# Binder swaps against an iron-sulfur cluster assembly accessory protein

The target is an iron-sulfur cluster assembly accessory protein from Methanosarcinaceae; the sequence shown may be one domain of it.

Target sequence: MVEITDNAAVELKALLEEQGKEGLALRVFVAGMSCCGVQYGMSLEDDISEEHDLVVEDKGLKIVMNKDDADGLSEAKIDYVDGPSGKGFIIDNQNGGGCNTSSCGGGCC

Starting binder, a nanobody: EVQLVESGGGLVQAGGSLRLSCAASGSNFHRNLQRWYRQAPGKQRELVASILGSGSTYYVDSVKGRFTISRDNAENTLYLQMNSLKPEDTAVYYCWDLQLTGNMREYWGQGTQVTVSS

Backbone model:
Amino acid sequence: MVEITDNAAVELKALLEEQGKEGLALRVFVAGMSCCGVQYGMSLEDDISEEHDLVVEDKGLKIVMNKDDADGLSEAKIDYVDGPSGKGFIIDNQNGGGCNTSSCGGGCC
Amino acid sequence: EVQLVESGGGLVQAGGSLRLSCAASGSNFHRNLQRWYRQAPGKQRELVASILGSGSTYYVDSVKGRFTISRDNAENTLYLQMNSLKPEDTAVYYCWDLQLTGNMREYWGQGTQVTVSS
Repeated sequence: MVEITDNAAVELKALLEEQGKEGLALRVFVAGMSCCGVQYGMSLEDDISEEHDLVVEDKGLKIVMNKDDADGLSEAKIDYVDGPSGKGFIIDNQNGGGCNTSSCGGGCC
Repeated sequence: EVQLVESGGGLVQAGGSLRLSCAASGSNFHRNLQRWYRQAPGKQRELVASILGSGSTYYVDSVKGRFTISRDNAENTLYLQMNSLKPEDTAVYYCWDLQLTGNMREYWGQGTQVTVSS
């Protein structure tokens, strides 16, 4: 089951409060493929398909994904980090990862 | 990797208009959550407007009806149309982009000064 860290939950809740719109969920989706594996993306969405989407609630937040992607994301954790390139969200997904990011940046794609 | 470059700021008289632009590079622009923030001297940075990947918009109450956020996905550019400007709108305006692919990171522009004289 996909999870969100306390740190990421605080930041996402702040974004939602600033947005002022009810019913928003965080969608996790497959953004593409690279030689390092599946690349994921996130968006804030207000339209959820009961037929195609799985909704997971964690820490009072709705996390939405396509049912076809749910197994690959079952161990994923959404986190918020303050890295050298700036602050942001990450998806730490042991099921989807296969390539060292350093090696990937150096020659994979 | 993503660079945000603001433009369109300047000095304008109260009641006037400005259009801010934020050109993005290296972003999957059309699905990003994007925002304009502003920071007046000695104040905390505050949200002005945001736009979702769906195109849905939000504005802080103080700018509703005067400011319009929009984007042009073909040009990878975020806009803020500011009308009926007031001296209290004087601030450095920053664009903000949450990149939504790979490692999803916040990106900030360098800021553009808007000064509204009475």

Every structure and outcome here is computed: each answer gives an expected change in binding, not one observed in an experiment.

1. In CDR1, the binder's R35 forms a salt bridge with the target's E18 and hydrogen-bonds to Q19 and to the backbone of L15. If the binder carried R35N, would its binding to the target get stronger? Prediction: No, it would weaken instead, so R35 stays. The model gives no reliable picture of N35's contacts. A likely reason is charge: asparagine is neutral and cannot replace the salt bridge with E18.

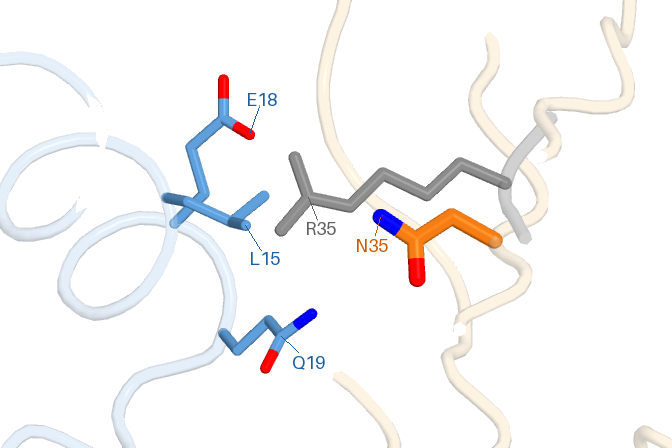
Close-up of R35N with the target's L15, E18 and Q19; the old side chain is gray, the new one orange and the target's residues blue. These views use one predicted model apiece and draw its polar contacts as dashes; some don't hold up in repeat predictions, and the text doesn't count them.

2. S50, in CDR2, hydrogen-bonds to the target's Q19. Would S50D tighten or loosen the grip on the target? Prediction: Neither, likely; the swap is not carried forward. D50 keeps the hydrogen bond to Q19 and also rests against that residue, while the binder's R35 loses its own hydrogen bond there. The gain and the loss may roughly cancel.

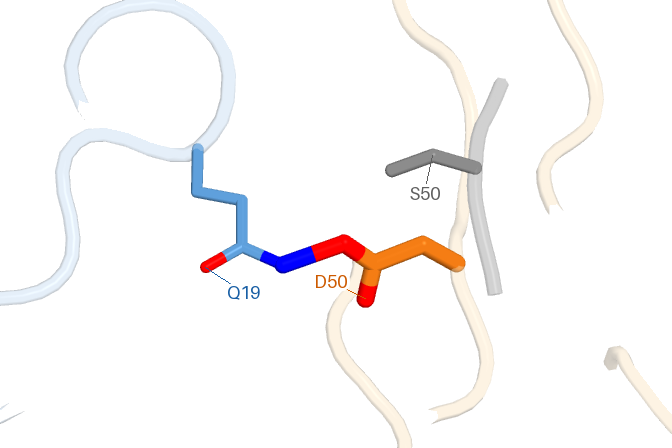
Close-up of S50D beside the target's Q19.

3. L98, in CDR3, makes only slight contact with the target's F89. Is the L98I variant a stronger binder than the best design so far? Prediction: No, the two are equivalent, and L98 stays. I98 holds no lasting contact with the target, and the binder's T101 loses its touch on A31. Isoleucine matches leucine in size and greasiness, and there was little contact here to lose, which probably explains the small effect.

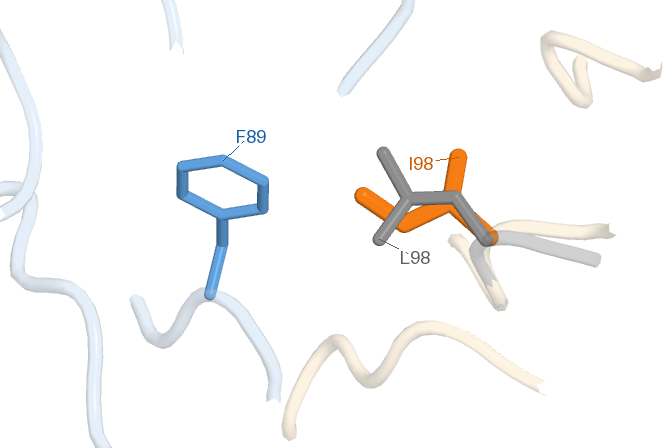
Close-up of L98I near the target's F89.

4. M104, in CDR3, lies against the target's M42, F89 and I90, and its backbone hydrogen-bonds with that of F89. Is M104L a neutral change as far as binding goes? Prediction: Yes, neutral; M104 is kept. L104 holds on to M42, F89 and the backbone link but gives up I90, and T101 again loses A31. Both side chains are flexible, greasy and similar in size, so one can plausibly stand in for the other.

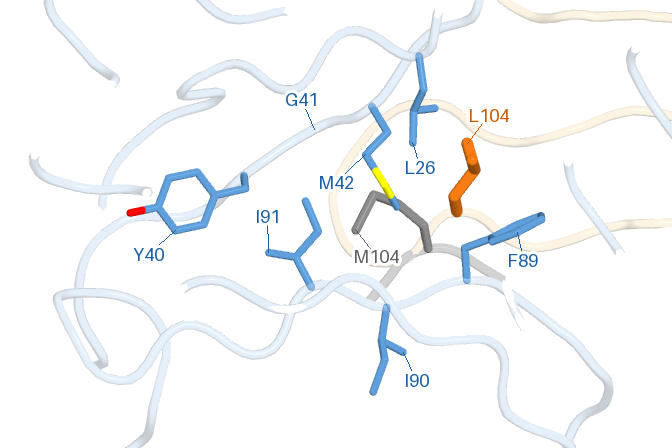
Close-up of M104L among target residues including M42, F89 and I90.

5. This variant joins three swaps: F29L + T101F + G102P. The binder's F29, in CDR1, has no lasting contact with the target. In CDR3, T101 touches the target's A31, and the backbone of G102 hydrogen-bonds with that of Y40. If the binder carried all three, would its binding get stronger? Prediction: No, it would weaken instead, and none is kept. The modelled contacts are too uncertain to explain the loss, and nothing here separates the three swaps.

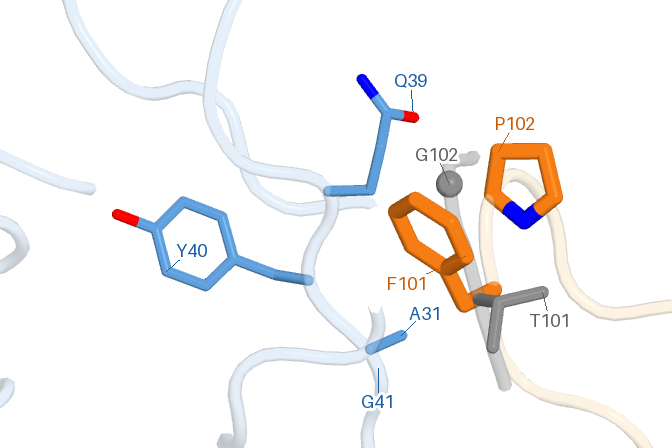
Close-up of T101F and G102P with the target's A31, Q39, Y40 and G41.

6. R31, in CDR1, rests on the target's F29 and forms a salt bridge with E45. Would R31L tighten or loosen the grip on the target? Prediction: Neither, likely, so R31 stays. L31 still covers F29 but, having no charge, gives up the salt bridge. The greasy contact with F29 may make up for that loss.

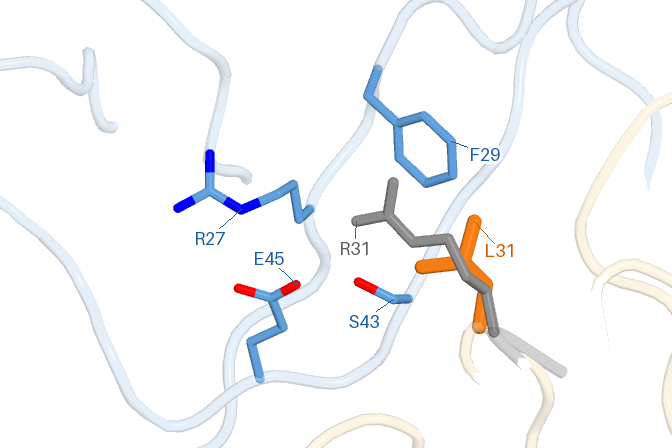
Close-up of R31L with the target's R27, F29, S43 and E45.

7. Y58, in CDR2, sits against the target's Q19 and G20. Is the Y58F variant a stronger binder than the best design so far? Prediction: No, equivalent, and Y58 is retained. F58 touches the same two residues. The swap removes only a hydroxyl, which makes no hydrogen bond to the target in the model, so the ring probably does most of the work.

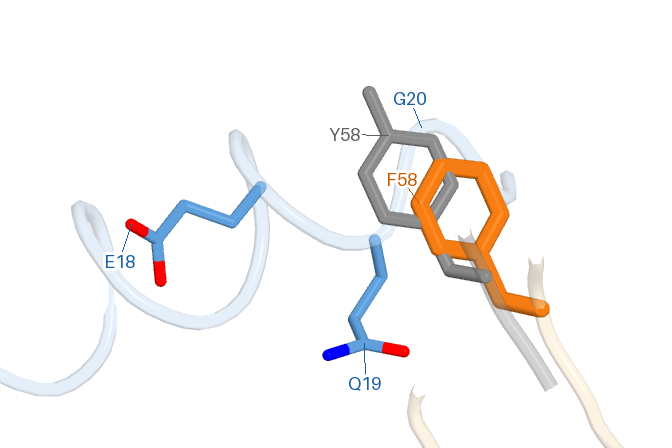
Close-up of Y58F with the target's E18, Q19 and G20.

8. R105, near the end of CDR3, touches the target's S85. Is R105F a neutral change as far as binding goes? Prediction: No, it's beneficial, and F105 is carried forward. F105 reaches along S85, G86, K87 and G88, and the binder's framework residue Y37 now rests on E18. The likely gain is the broad aromatic surface that phenylalanine lays over this glycine-rich stretch.

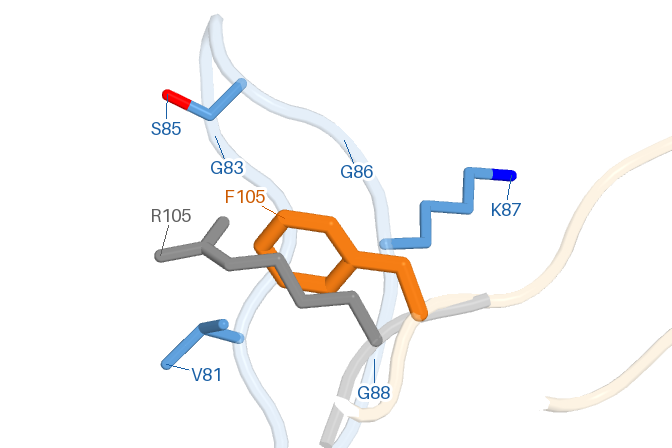
Close-up of R105F with the target's V81, G83, S85, G86, K87 and G88.

9. This variant pairs L52M in CDR2 with L100F in CDR3. L52 grazes the target's Q19, L24 and L44; L100 lies against M42 and shares a backbone hydrogen bond with it. If the binder carried L52M + L100F, would its binding get stronger? Prediction: No, binding would stay about the same, and neither swap is kept. M52 gains fuller contact with L24, L44, E45 and D46. F100 touches M42 and S43 but loses the backbone link, and Y37 lets go of E18. The gains and losses may offset each other.

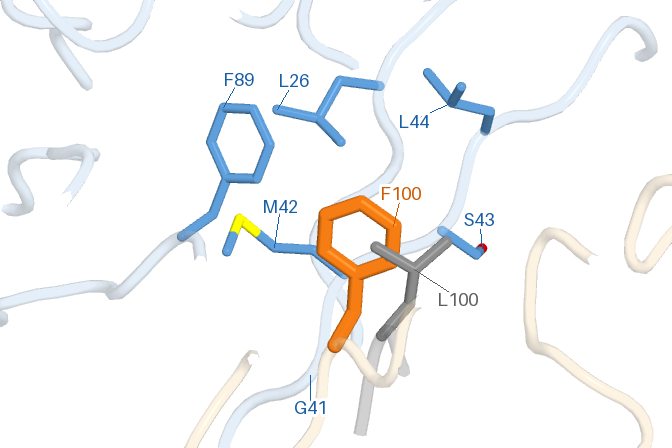
Close-up of L100F with target residues including M42, S43, L44 and F89.

10. Three swaps come together: R35H + S50H + N103V. R35 holds the target's E18 by a salt bridge, hydrogen-bonds to Q19 and the backbone of L15, and rests on L15. S50 hydrogen-bonds to Q19, and N103, in CDR3, only skims F89. Would the trio tighten or loosen the grip on the target? Prediction: Loosen it, by a large margin, so all three are dropped. The new contacts cannot be modelled reliably. Histidine is shorter than arginine and mostly uncharged at neutral pH, so a weakened hold on E18 may contribute, but each swap's share is unknown.

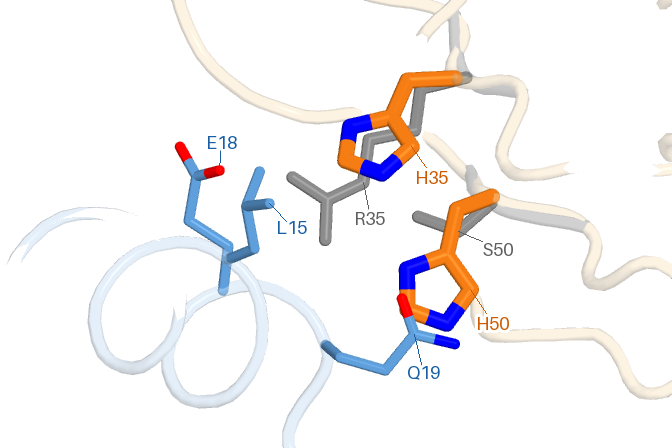
Close-up of R35H and S50H, the variant laid onto the earlier design's pose, with the target's L15, E18 and Q19.

11. Here R31V + W96A + L98I are made at once. In the current model R31 touches the target's F29, W96 in CDR3 covers L15, and L98 touches F89. Is this variant a stronger binder than the best design so far? Prediction: No, weaker, and all three original residues stay. The model does not place the new side chains with confidence. Alanine is far smaller than tryptophan, so lost cover over L15 is one possible cause, though the swaps are not separated.

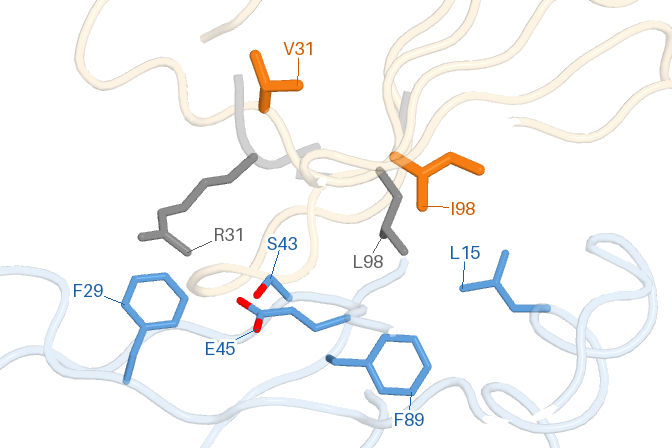
Close-up of R31V and L98I with the target's L15, F29, S43, E45 and F89.

12. M104 now touches the target's G41, M42, F89 and I91, with its backbone still hydrogen-bonded to that of F89. Is M104Y a neutral change as far as binding goes? Prediction: No, it's detrimental, and M104 stays. Y104 turns up against V81, G83 and I90 instead, and the backbone link to F89 is gone. Tyrosine is bulkier and more rigid than methionine, so it probably does not fit the same place.

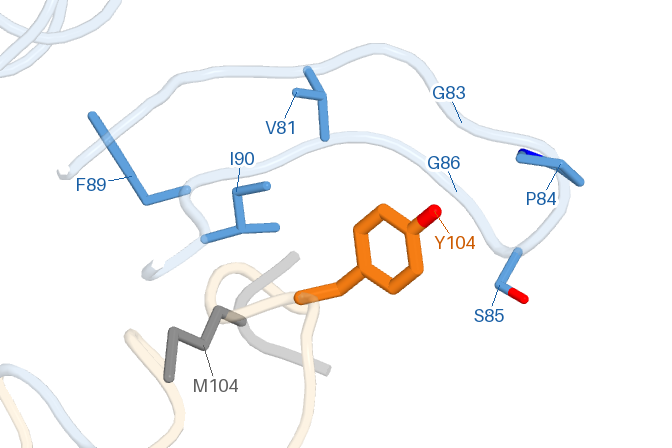
Close-up of M104Y with target residues including V81, G83, F89 and I90.

13. The next variant carries S50A + L100Q + T101Y. S50 hydrogen-bonds to the target's Q19; L100 rests on M42 and shares a backbone hydrogen bond with it; T101 touches F29. If the binder carried all three, would its binding get stronger? Prediction: Yes, it would get stronger, and all three are carried forward. A50 merely rests on Q19. Q100 touches S43 and hydrogen-bonds to the backbone of L44, while Y101 covers F29 and S43 and takes up a backbone hydrogen bond with M42. Elsewhere, R35 gains contact with Q19, M104 with L26, and G102 a backbone link to M42; R31 loses F29, L98 loses F89 and M104 loses I91. Added polar contact along this strand may help, but no single swap can claim the credit.

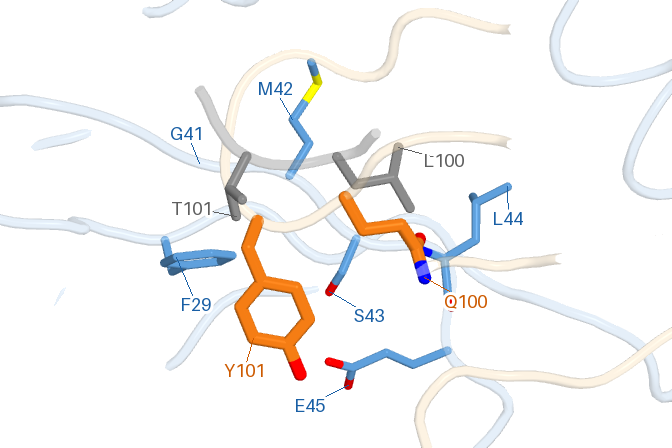
Close-up of L100Q and T101Y with the target's F29, G41, M42, S43, L44 and E45.

14. F105 lies along the target's G86, K87, G88 and I90. Would F105P tighten or loosen the grip on the target? Prediction: Loosen it, by a large margin, so F105 stays. P105 only brushes K87 and G88. New contacts appear elsewhere, including a hydrogen bond from the binder's S54 to D46, but Q100 loses its hydrogen bond to L44, G102 its link to M42, and M104 its touch on L26. Proline is smaller and has no aromatic ring, which probably accounts for much of the lost contact at this position.

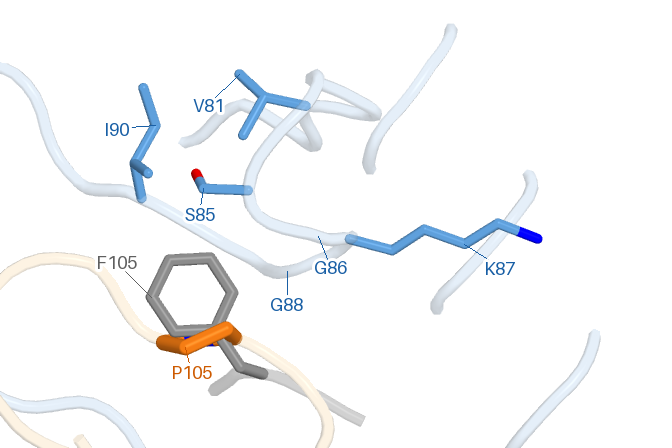
Close-up of F105P with the target's V81, S85, G86, K87, G88 and I90.

15. This variant joins Y101L + G102P in CDR3. Y101 covers the target's F29 and S43, and the backbones of Y101 and G102 both hydrogen-bond with that of M42. Is it a stronger binder than the best design so far? Prediction: Yes, stronger, and both swaps are carried forward. L101 settles against A31 and G41, while P102 makes only light contact with Y40. Q100 trades its hydrogen bond to L44 for contact with F29 and a backbone link to M42, and S54 hydrogen-bonds to D46. Leucine's greasy side chain suits A31, which may help, but the two swaps are not separated. P102 also appears in variant 5, which is predicted to be weaker, so its effect seems to depend on its neighbors.

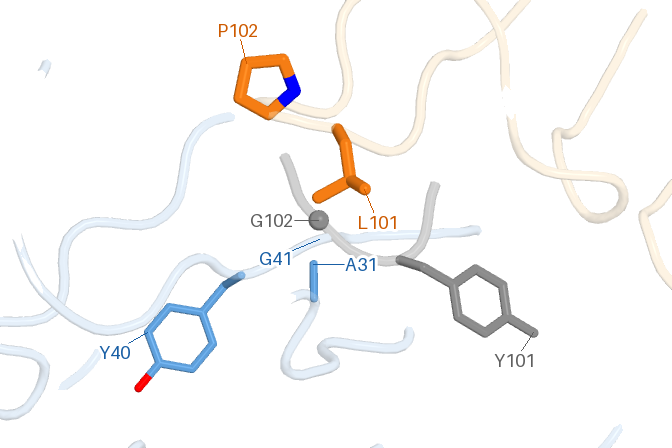
Close-up of Y101L and G102P, the old binder laid onto the new pose, with the target's A31, Y40 and G41.

16. N103, in CDR3, rests on the target's I90. Is N103Q a neutral change as far as binding goes? Prediction: No, it's detrimental, and N103 stays. Q103 keeps no lasting contact with the target. A50 also loses Q19, L52 loses L24 and L98 loses L44, while R31 ends up near the target's R27, a like charge. Glutamine has the same polar group as asparagine on a longer chain, so the extra length is the likely problem.

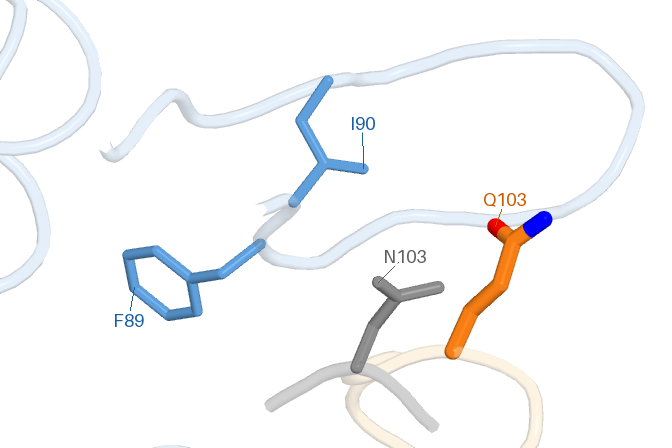
Close-up of N103Q with the target's F89 and I90.

The best design overall is the one reached in variant 15. It differs from the start by S50A, L100Q, T101L, G102P and R105F, and is predicted to bind far better than the start, with moderate confidence in its modelled interface.

Final binder: EVQLVESGGGLVQAGGSLRLSCAASGSNFHRNLQRWYRQAPGKQRELVAAILGSGSTYYVDSVKGRFTISRDNAENTLYLQMNSLKPEDTAVYYCWDLQQLPNMFEYWGQGTQVTVSS

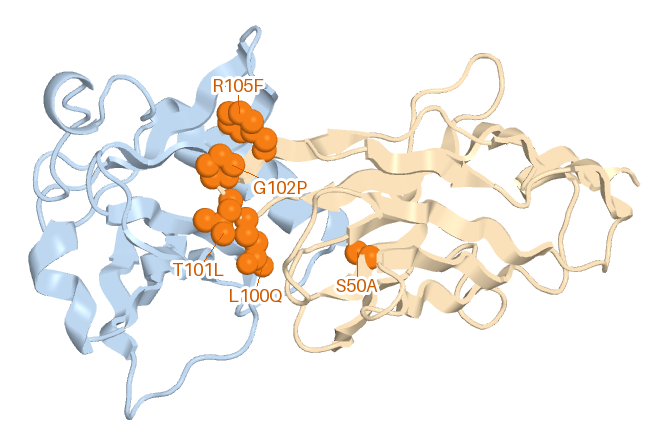
The whole final complex, with the target pale blue, the binder pale orange and the side chains that differ from the start shown as orange spheres.

Taken together, the predictions favor a binder that does three things on this target. First, it meets the helix residues E18 and Q19 with a long, positive side chain at position 35. Asparagine there is predicted to weaken binding, and histidine appears in a much weaker combination. Position 50 beside it tolerates small residues: aspartate is neutral, and alanine sits in an improved trio.

Second, it lays a broad aromatic side chain at position 105 over the stretch from S85 to G88. This is the clearest lesson, since phenylalanine beats arginine and proline is far worse, each tested alone.

Third, it puts a flexible, greasy side chain at position 104 against M42 and F89. Methionine and leucine look interchangeable there, while tyrosine is best avoided. Next to it, position 103 favors the short asparagine over glutamine.

Other positions ask for less or remain unsettled. Position 58 needs a ring but not its hydroxyl, and 31 accepts leucine in place of arginine. Glutamine at 100, and leucine at 101 with proline at 102, belong to improved combinations, so their separate worth is unknown. W96 covers L15 and is sensibly kept, though its loss was tried only alongside other swaps.